Side-Chain Substitutions in an Antibody Fv Directed at a Bacterial Toxin

The target was a bacterial toxin, modelled with this sequence: MLKYRLTEEAKEDLRRIYEYGYKEFGENLADEYFHSFFEAFIKIAESPLIYQSVDNIRLGYKRCPHRSDVIYYRINQDTIEIMAIIGGQDTDVWL

The starting Fv, numbered sequentially along each of VH and VL, was: VH: EVQLVESGGGLVQPGGSLRLSCAASGFTLTDYPIHWVRQAPGQGLEWVAYIDADDGSTSYADSVKGRFTISADTSKNTAYLQMNSLRAEDTAVYYCARNLWDPLPQLVALFFDYWGQGTLVTVSS VL: DIQMTQSPSSLSASVGDRVTITCRASQSIGEFLAWYQQKPGKAPKLLIYSVRSLYSGVPSRFSGSRSGTDFTLTISSLQPEDFATYYCQQSDFVTNTATFGQGTKVEIK

Predicted starting complex, target first:
């Protein structure tokens, strides 16, 4: 299993997602969803090559769908870098 | 066995400088962020600074920004706190502390599982 | 700036009492809260992290809970070794900063 770390952008995405969930769905659902991201990061680190490559968006990036969001990451030597977490909306708006 | 040992405390005049050391053993400094936390006599705990020696990132409390610099020497497995332009309110016991690592959902959290016994810094005329 | 307001500042209790200490965050901090115990002349010790996770070696009489931005440390049956000062601490993982509450001194009655 490779190490993983979150970029500053990914951490801000995760905070935004939590605050939205807390406001709209309450503490229990927001906490559960927040924790589920870390389970997803561990799964990515265990099998980093099985997810879809998205070189047409960013060279070297891969994507892992996670419920209503998508985790974008890259492999930097022996480390998984979680680059962004973006809602399942049109990525052209964000990129 | 995990240990953190602070050294370098002492008496210094206002405007002076000191460098504190935090010697780590039982773990590799690049695997766990290191913090400095201080406690003025009779007062509560105040977080001071953070370093992740793996990626070089640092952060500081507003009360010390521009005056204190945290660093690490991975070859000596030691973190440092360079304290410049010292003031009377910097008088405290300074602890170094290791960031807790938990593989489940708190991998990014800053919680402190191992602490040194502290080194006293006194800033007085 | 996230502020942690801890209450009470001190309390007196007897061995066997149930003790409750509260921290309030000035804004949402999720589950990024820990509790520490400190005895005079000693470094703090981690008791509970992430609201309710008991740190290794900590007795089960210690527990943590949360309601919104209000966080509670409970000692179900106070023991002689539990007379100490207790601190809550929030963690901001985006900025890599932390803030402690002001502390609660638990004294023998």

Nothing was measured experimentally; all structures and binding effects were computed predictions.

1. The first variant combined VH L104T and VL G30Y. VH Leu104 had only grazed target Ile42, and VL Gly30 had only grazed target Tyr18. Once both substitutions were in the sequence, predicted affinity was higher, and the variant became the parent, the basis for subsequent changes and comparisons. VL Tyr30, in CDR-L1, packed against target Tyr18, Asp31 and Phe34, although VL Glu31 lost its packing on target Asp31 and its hydrogen bond to target His35. VH Thr104 made only light contact. The new ring plausibly filled space that glycine left empty, but neither substitution was tested alone.

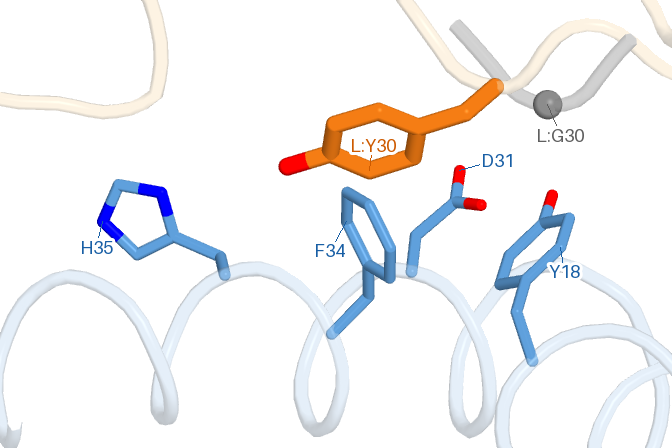
VL G30Y, with the old side chain in gray, the new one in orange, and target Tyr18, Asp31, Phe34 and His35 in blue. Here and below, any dashes link polar atoms that lie close in one sampled model; the text goes by what most predictions agree on, which may be fewer bonds.

2. VH W101Y and T104I were joined by VL F93L. VH Trp101 had no stable contact, VH Thr104 brushed target Phe38 and Ile42, and VL Phe93, in CDR-L3, lay against target Lys11, Leu14 and Phe34. In the presence of these substitutions, modelled binding appeared diminished. VL Leu93 kept only the packing on target Lys11 and lost a backbone hydrogen bond to it. With nothing gained in VH, those losses may have gone uncompensated.

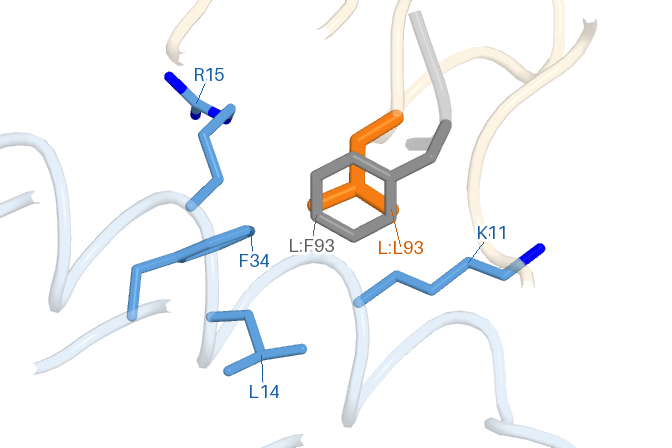
VL F93L beside target Lys11, Leu14, Arg15 and Phe34.

3. VH T30D and P103I altered residues at the fringe of target Lys3 and Ile42, respectively, while VL Y30F removed the hydroxyl from the ring against target Tyr18, Asp31 and Phe34. I judged the set a heavy loser for predicted binding. VL Phe30 packed on target Arg15 and Tyr18, and both it and VL Phe93 lost contact with target Phe34. Uncovering that aromatic residue may have contributed.

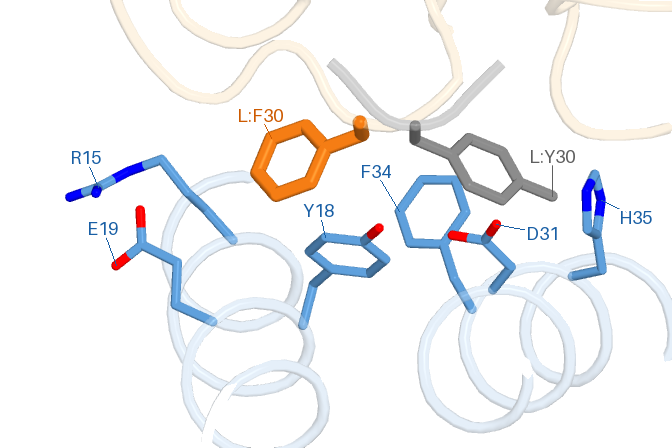
VL Y30F with target Arg15, Tyr18, Asp31 and Phe34.

4. This variant carried VH T104N with VL S28E and F93W. VH Thr104 had skimmed target Phe38 and Ile42, VL Ser28 had hydrogen-bonded to target Tyr18, and VL Phe93 had covered target Lys11, Leu14 and Phe34. With all three in place, computed affinity was much lower. VL Trp93 retained the packing but not the backbone bond to target Lys11, and VL Glu28 touched target Tyr18 without bonding to it. The missing hydrogen bonds offered a possible explanation.

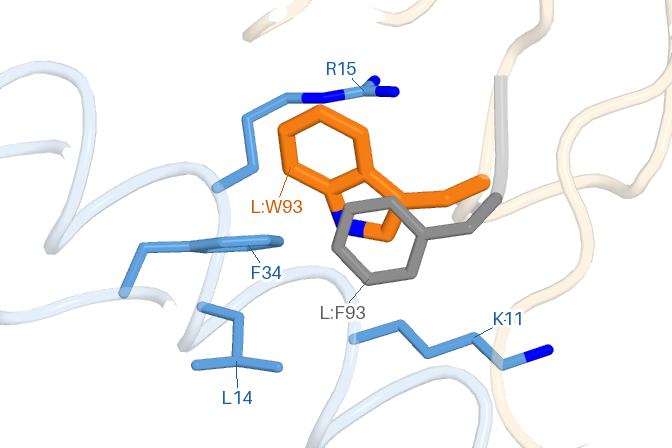
VL F93W beside target Lys11, Leu14 and Phe34.

5. VL Y30R, F93R and N96S replaced two rings on target Phe34 and an asparagine hydrogen-bonded to target Lys11. In their presence, predicted binding appeared greatly diminished. The variant could not be placed reliably on the target, so its contacts were unknown. Arginines may have suited a partly hydrophobic surface bordered by target Lys11 and Arg15 poorly.

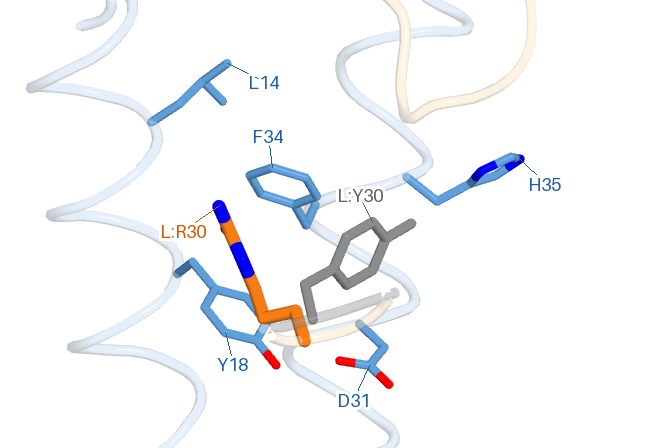
VL Y30R, superimposed on the parent's pose, with target Tyr18, Asp31 and Phe34.

6. VH L107Y changed a leucine resting on target Tyr4, and VL Y30H changed the tyrosine against target Tyr18, Asp31 and Phe34. By prediction, I rated the pair a loser by a wide margin. Yet VL His30 kept its packing and hydrogen-bonded to target Asp31, VH Tyr107 bonded to the backbone of target Tyr4, and VH Asp54 gained a salt bridge to target Arg5. The contacts did not explain the result.

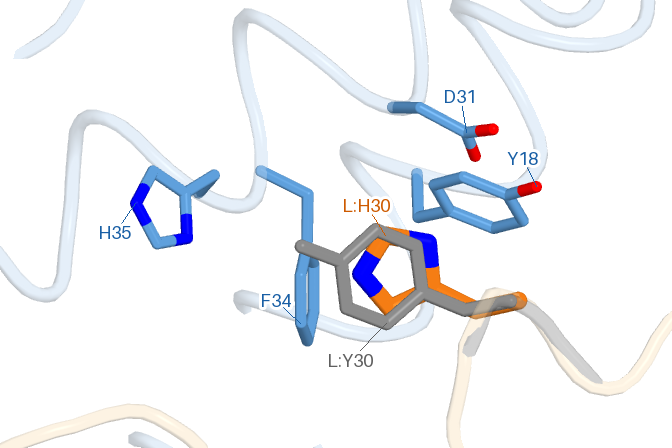
VL Y30H among target Tyr18, Asp31, Phe34 and His35.

7. VH W101Y, T104I and P105Y all lay in CDR-H3. Of the outgoing residues, only VH Pro105 had packed firmly, on target Phe38. Once these were in the sequence, predicted affinity was much higher, and the variant became the parent. VH Ile104 and Tyr105 each packed on target Phe38 and made a backbone hydrogen bond to target Tyr4, and the tyrosine also bonded to target His35. VH Gln106 reached target Ile42, and VH Asp52 and Asp54 gained salt bridges to target Arg5. Since the other two substitutions had appeared in variant 2, replacing proline plausibly let the loop settle differently, although that comparison was clouded by VL F93L.

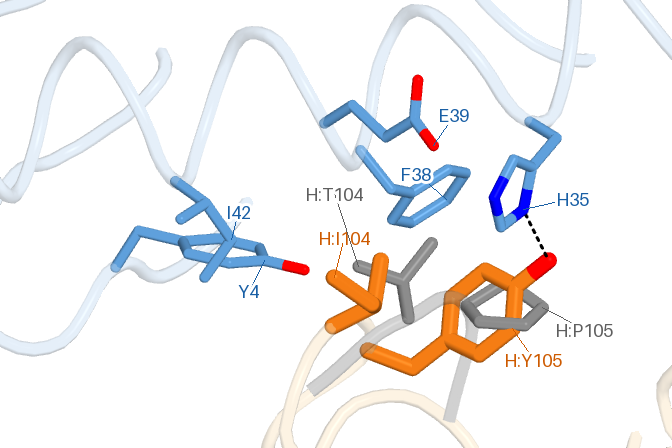
VH T104I and P105Y with target Tyr4, His35, Phe38 and Ile42.

8. VH Y101L and I104V and VL Y30V shrank side chains that had, respectively, grazed target Met1, packed on target Phe38, and covered target Tyr18 and Phe34. In their presence, modelled binding appeared diminished. Both valines kept their predecessors' partners, but VH Leu101 made no stable contact and VL Phe93 left target Leu6. The smaller side chains may have buried less surface.

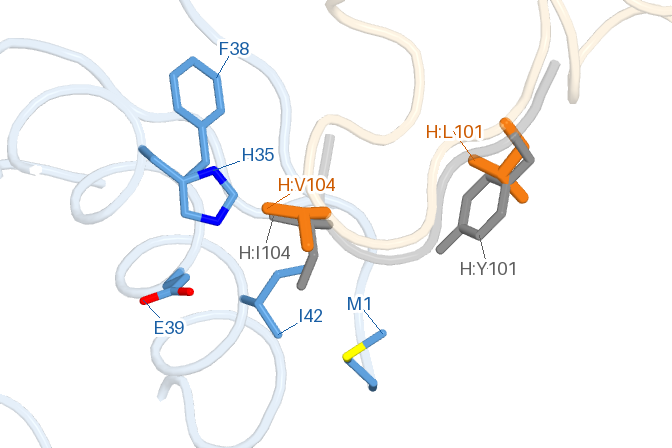
VH I104V and Y101L with target Met1, His35 and Phe38.

9. VH Q106A accompanied VL F93L and V94F. VH Gln106 had touched target Lys3, Tyr4 and Ile42, bonding to the Tyr4 backbone; VL Phe93 had spanned target Leu6, Lys11, Leu14 and Phe34; and VL Val94 had rested on target Arg15. I counted this a severe loser for computed binding. VH Ala106 kept only packing on target Tyr4. VL Phe94 reached target Leu14 and Phe34, while VL Tyr30 exchanged target Tyr18 for Asp31 and His35. Either the missing amide or the VL rearrangement could have been responsible.

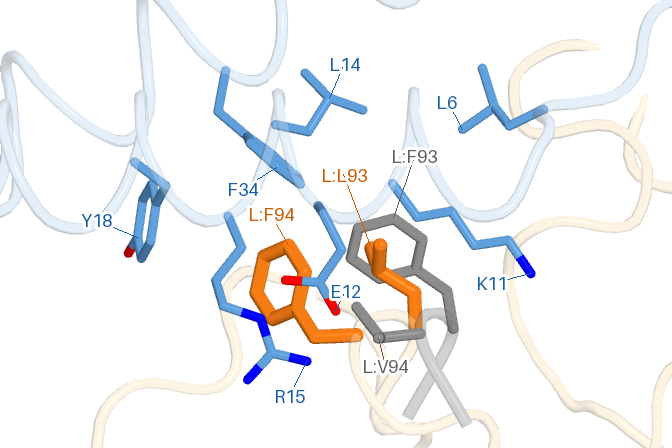
VL F93L and V94F with target Lys11, Leu14, Arg15 and Phe34.

10. VH Y105F altered the tyrosine bonded to target Tyr4 and His35. Alongside it, VL S28Y changed a serine skimming target Tyr18, and VL F93I changed the ring spanning target Leu6, Lys11, Leu14 and Phe34. Once they were introduced, expected affinity was lower. VH Phe105 packed on target His35 and Phe38 without either hydrogen bond, and VL Ile93 kept only its backbone bond to target Lys11. These losses apparently outweighed new contacts between VL Tyr28 and target Tyr22.

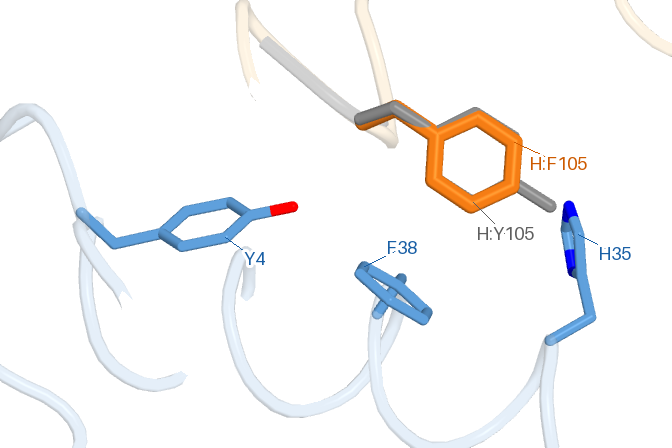
VH Y105F beside target Tyr4, His35 and Phe38.

11. VH Y105H, Q106F and V108M replaced residues that had all engaged target Tyr4 and, between them, target Leu6, His35, Phe38 and Ile42. In their presence, predicted binding appeared sharply diminished. The hydrogen bonds from VH positions 105 and 106 vanished, and VH Ile104 left target Phe38. VH Phe106 packed on target Met1 and Tyr4, but such packing probably could not replace the polar contacts.

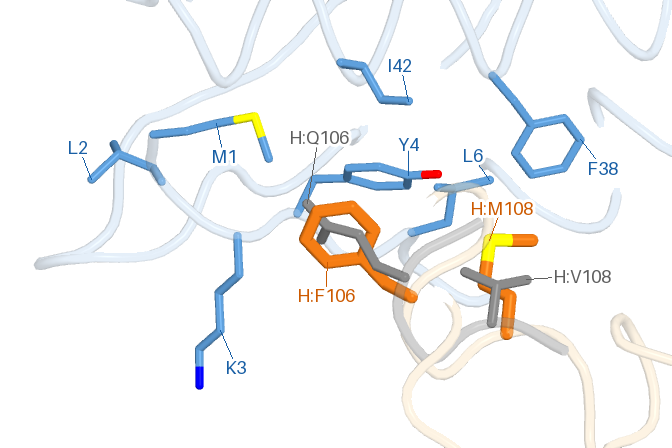
VH Q106F and V108M with target Met1, Tyr4, Leu6 and Phe38.

12. VH D54N neutralized a CDR-H2 aspartate paired with target Lys3 and Arg5, and VH Y105N shortened the residue bonded to target Tyr4 and His35. I called the pair a loser for modelled binding. VH Asn54 had no stable partner, VH Asp52 also released target Arg5, and VH Asn105 retained only packing on target Phe38. Lost salt bridges and lost hydrogen bonds were both plausible causes.

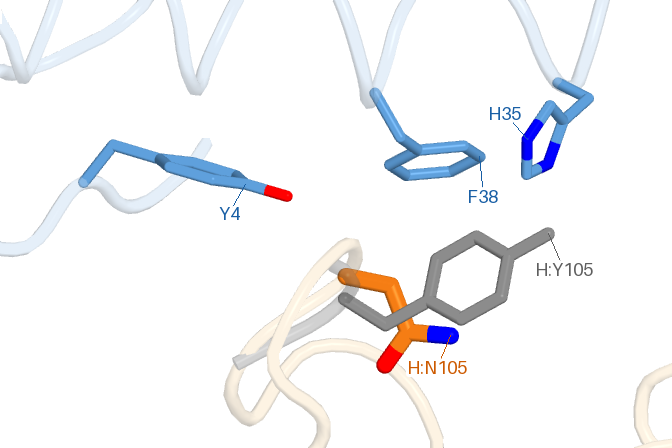
VH Y105N beside target Tyr4, His35 and Phe38.

13. VH P103F and I104R came with VL Y30L. The old residues had, in turn, brushed target Ile42, packed on target Phe38, and covered target Tyr18 and Phe34. With these in the sequence, predicted affinity was far lower. VH Phe103 packed on target Ile42 and VL Leu30 kept both partners, but VH Arg104 abandoned target Phe38 and VH Tyr105 lost its backbone bond to target Tyr4. Removing this proline or adding a charge may have disturbed the loop's fit.

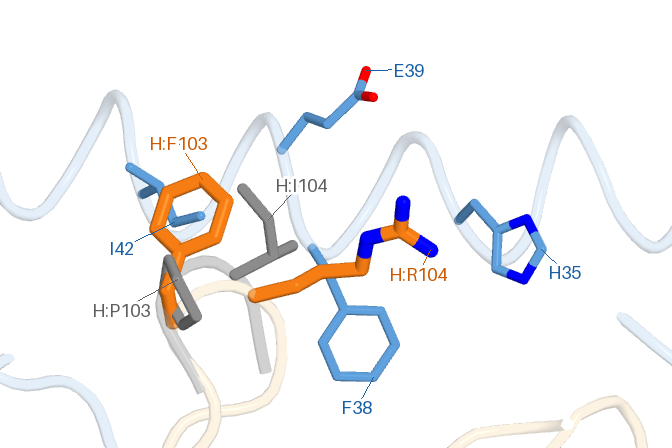
VH I104R and P103F with target His35, Phe38, Glu39 and Ile42.

14. VH L107F and F111Y changed two CDR-H3 residues without stable target contacts in the parent, while VL F93L changed the ring on target Leu6, Lys11, Leu14 and Phe34. In their presence, computed binding appeared enhanced, and the variant became the parent. Neither new VH residue engaged the target steadily, and VL Leu93 held only target Lys11, through packing and the backbone bond. However, VH Ile104 gained packing on target His35 and Glu39, and VH Asp52 paired with target Lys3, although VH Asp54 released target Arg5 and VH Val108 left target Leu6. The benefit may have arisen indirectly, through loop shape.

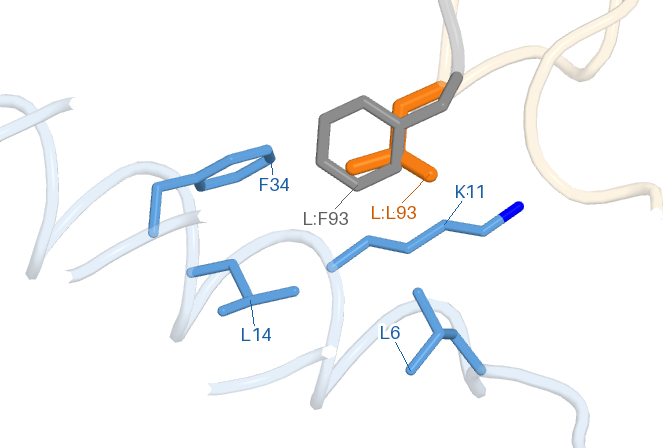
VL F93L with target Leu6, Lys11, Leu14 and Phe34.

15. VH I104L with VL Y30G and L93F restored three starting residues. VH Ile104 had lain on target His35, Phe38 and Glu39, VL Tyr30 on target Tyr18 and Phe34, and VL Leu93 on target Lys11. I considered the reversion a loser for predicted binding. VH Leu104 kept the same partners and VL Phe93 regained target Leu14 and Phe34, but VL Gly30 scarcely reached target Tyr18. The missing tyrosine ring was a likely contributor.

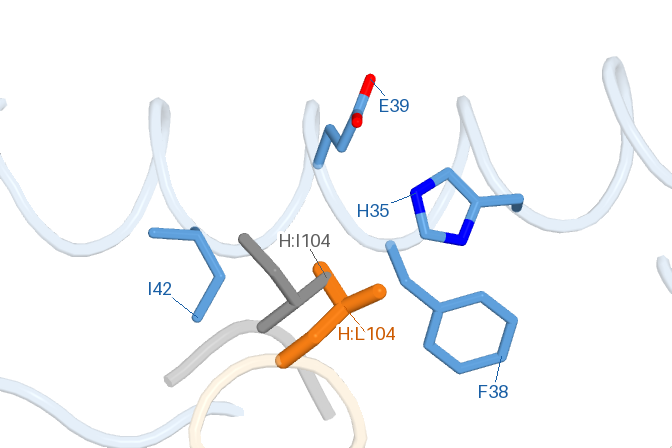
VH I104L beside target His35, Phe38 and Glu39.

16. VH D52K reversed a charge paired with target Lys3, VH Y101D replaced a ring grazing target Met1, and VL Y30F altered the ring on target Tyr18 and Phe34. Once these were present, modelled affinity was lower. VL Phe30 preserved its packing and VH Asp101 paired with target Lys3, but VH positions 52 and 54 both lost their salt bridges to it. A lysine probably fitted poorly opposite this basic strand.

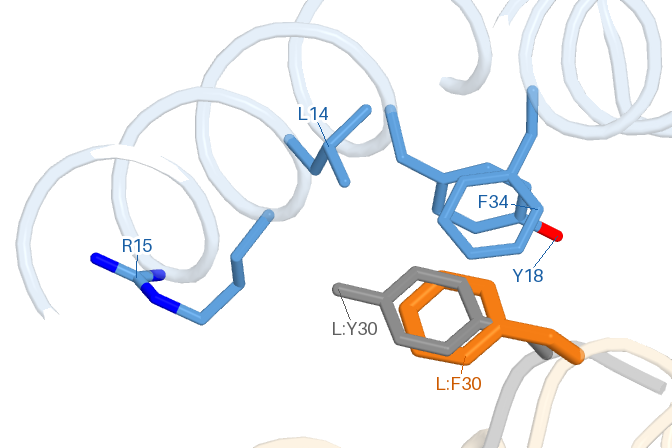
VL Y30F with target Leu14, Arg15, Tyr18 and Phe34.

17. VH S57D changed a CDR-H2 serine with no stable contact, and VH Y101H changed the tyrosine at the edge of target Met1. In their presence, predicted binding appeared essentially unaffected, and the parent was retained. Neither new residue engaged the target steadily, which probably explained the tolerance.

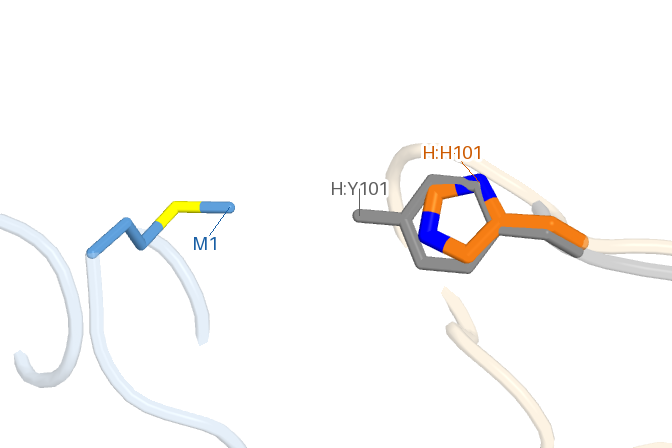
VH Y101H with target Met1.

18. VH Y105T replaced the ring on target His35 and Phe38, and VL L93D replaced the leucine on target Lys11. I judged the pair a loser for computed binding. Both backbone hydrogen bonds survived, but VH positions 104 and 105 lost target His35, and VL Asp93 neither packed on target Lys11 nor formed a salt bridge with it. Backbone bonding apparently could not make up for the lost side-chain contacts.

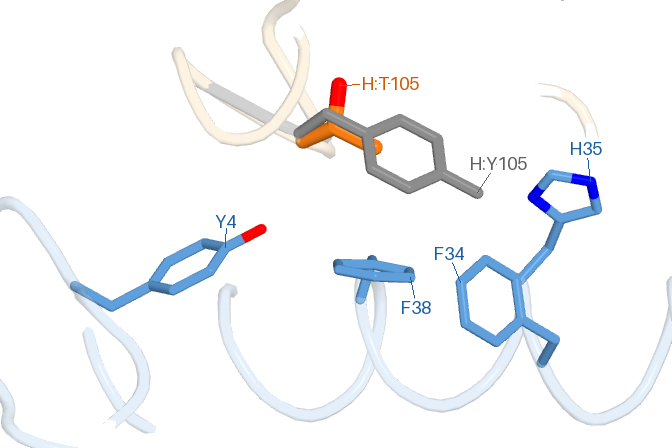
VH Y105T with target Tyr4, His35 and Phe38.

Variant 14 was the best design overall and was predicted to bind far better than the starting Fv, with a confidently modelled interface. Relative to the start, it carried VH W101Y, L104I, P105Y, L107F and F111Y, together with VL G30Y and F93L.

Its sequence was: VH: EVQLVESGGGLVQPGGSLRLSCAASGFTLTDYPIHWVRQAPGQGLEWVAYIDADDGSTSYADSVKGRFTISADTSKNTAYLQMNSLRAEDTAVYYCARNLYDPIYQFVALYFDYWGQGTLVTVSS VL: DIQMTQSPSSLSASVGDRVTITCRASQSIYEFLAWYQQKPGKAPKLLIYSVRSLYSGVPSRFSGSRSGTDFTLTISSLQPEDFATYYCQQSDLVTNTATFGQGTKVEIK

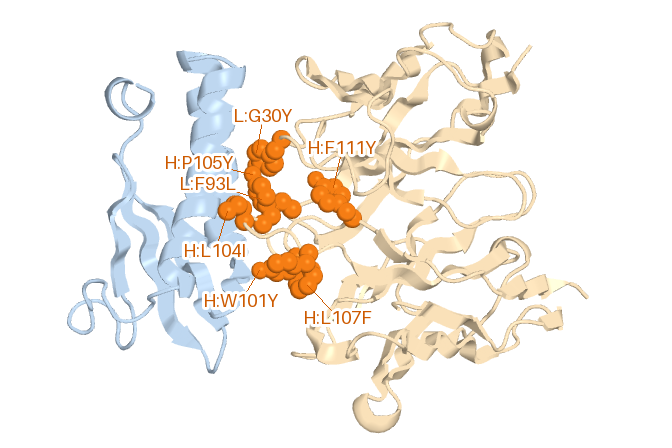
The final complex, with the target in pale blue, the Fv in pale orange, and side chains differing from the start as orange spheres.

The predictions favored a CDR-H3 that joined the target's Tyr4 strand to its helical face at His35, Phe38 and Ile42. The preferred residues were a hydrophobic isoleucine at VH 104, a tyrosine able both to pack and to hydrogen-bond at VH 105, a glutamine bonding to the target backbone at VH 106, and a compact valine at VH 108. Acidic VH Asp52, Asp54 and Asp55 complemented target Lys3 and Arg5. In VL, the models favored Tyr30 against target Tyr18 and Phe34, supported by the unchanged VL Phe32 on target Phe34 and VL Arg66 paired with target Glu27 and Asp31. VL 93 accommodated phenylalanine or, in the final setting, leucine, each packing on target Lys11 and bonding to it through the backbone.

Because substitutions always came in groups, these preferences remained inferences. The predictions disfavored variants that removed acidic charge from CDR-H2, placed charges at VH 104, VL 30 or VL 93, or replaced VH Tyr105, VH Gln106 or VL Tyr30, even with another aromatic residue.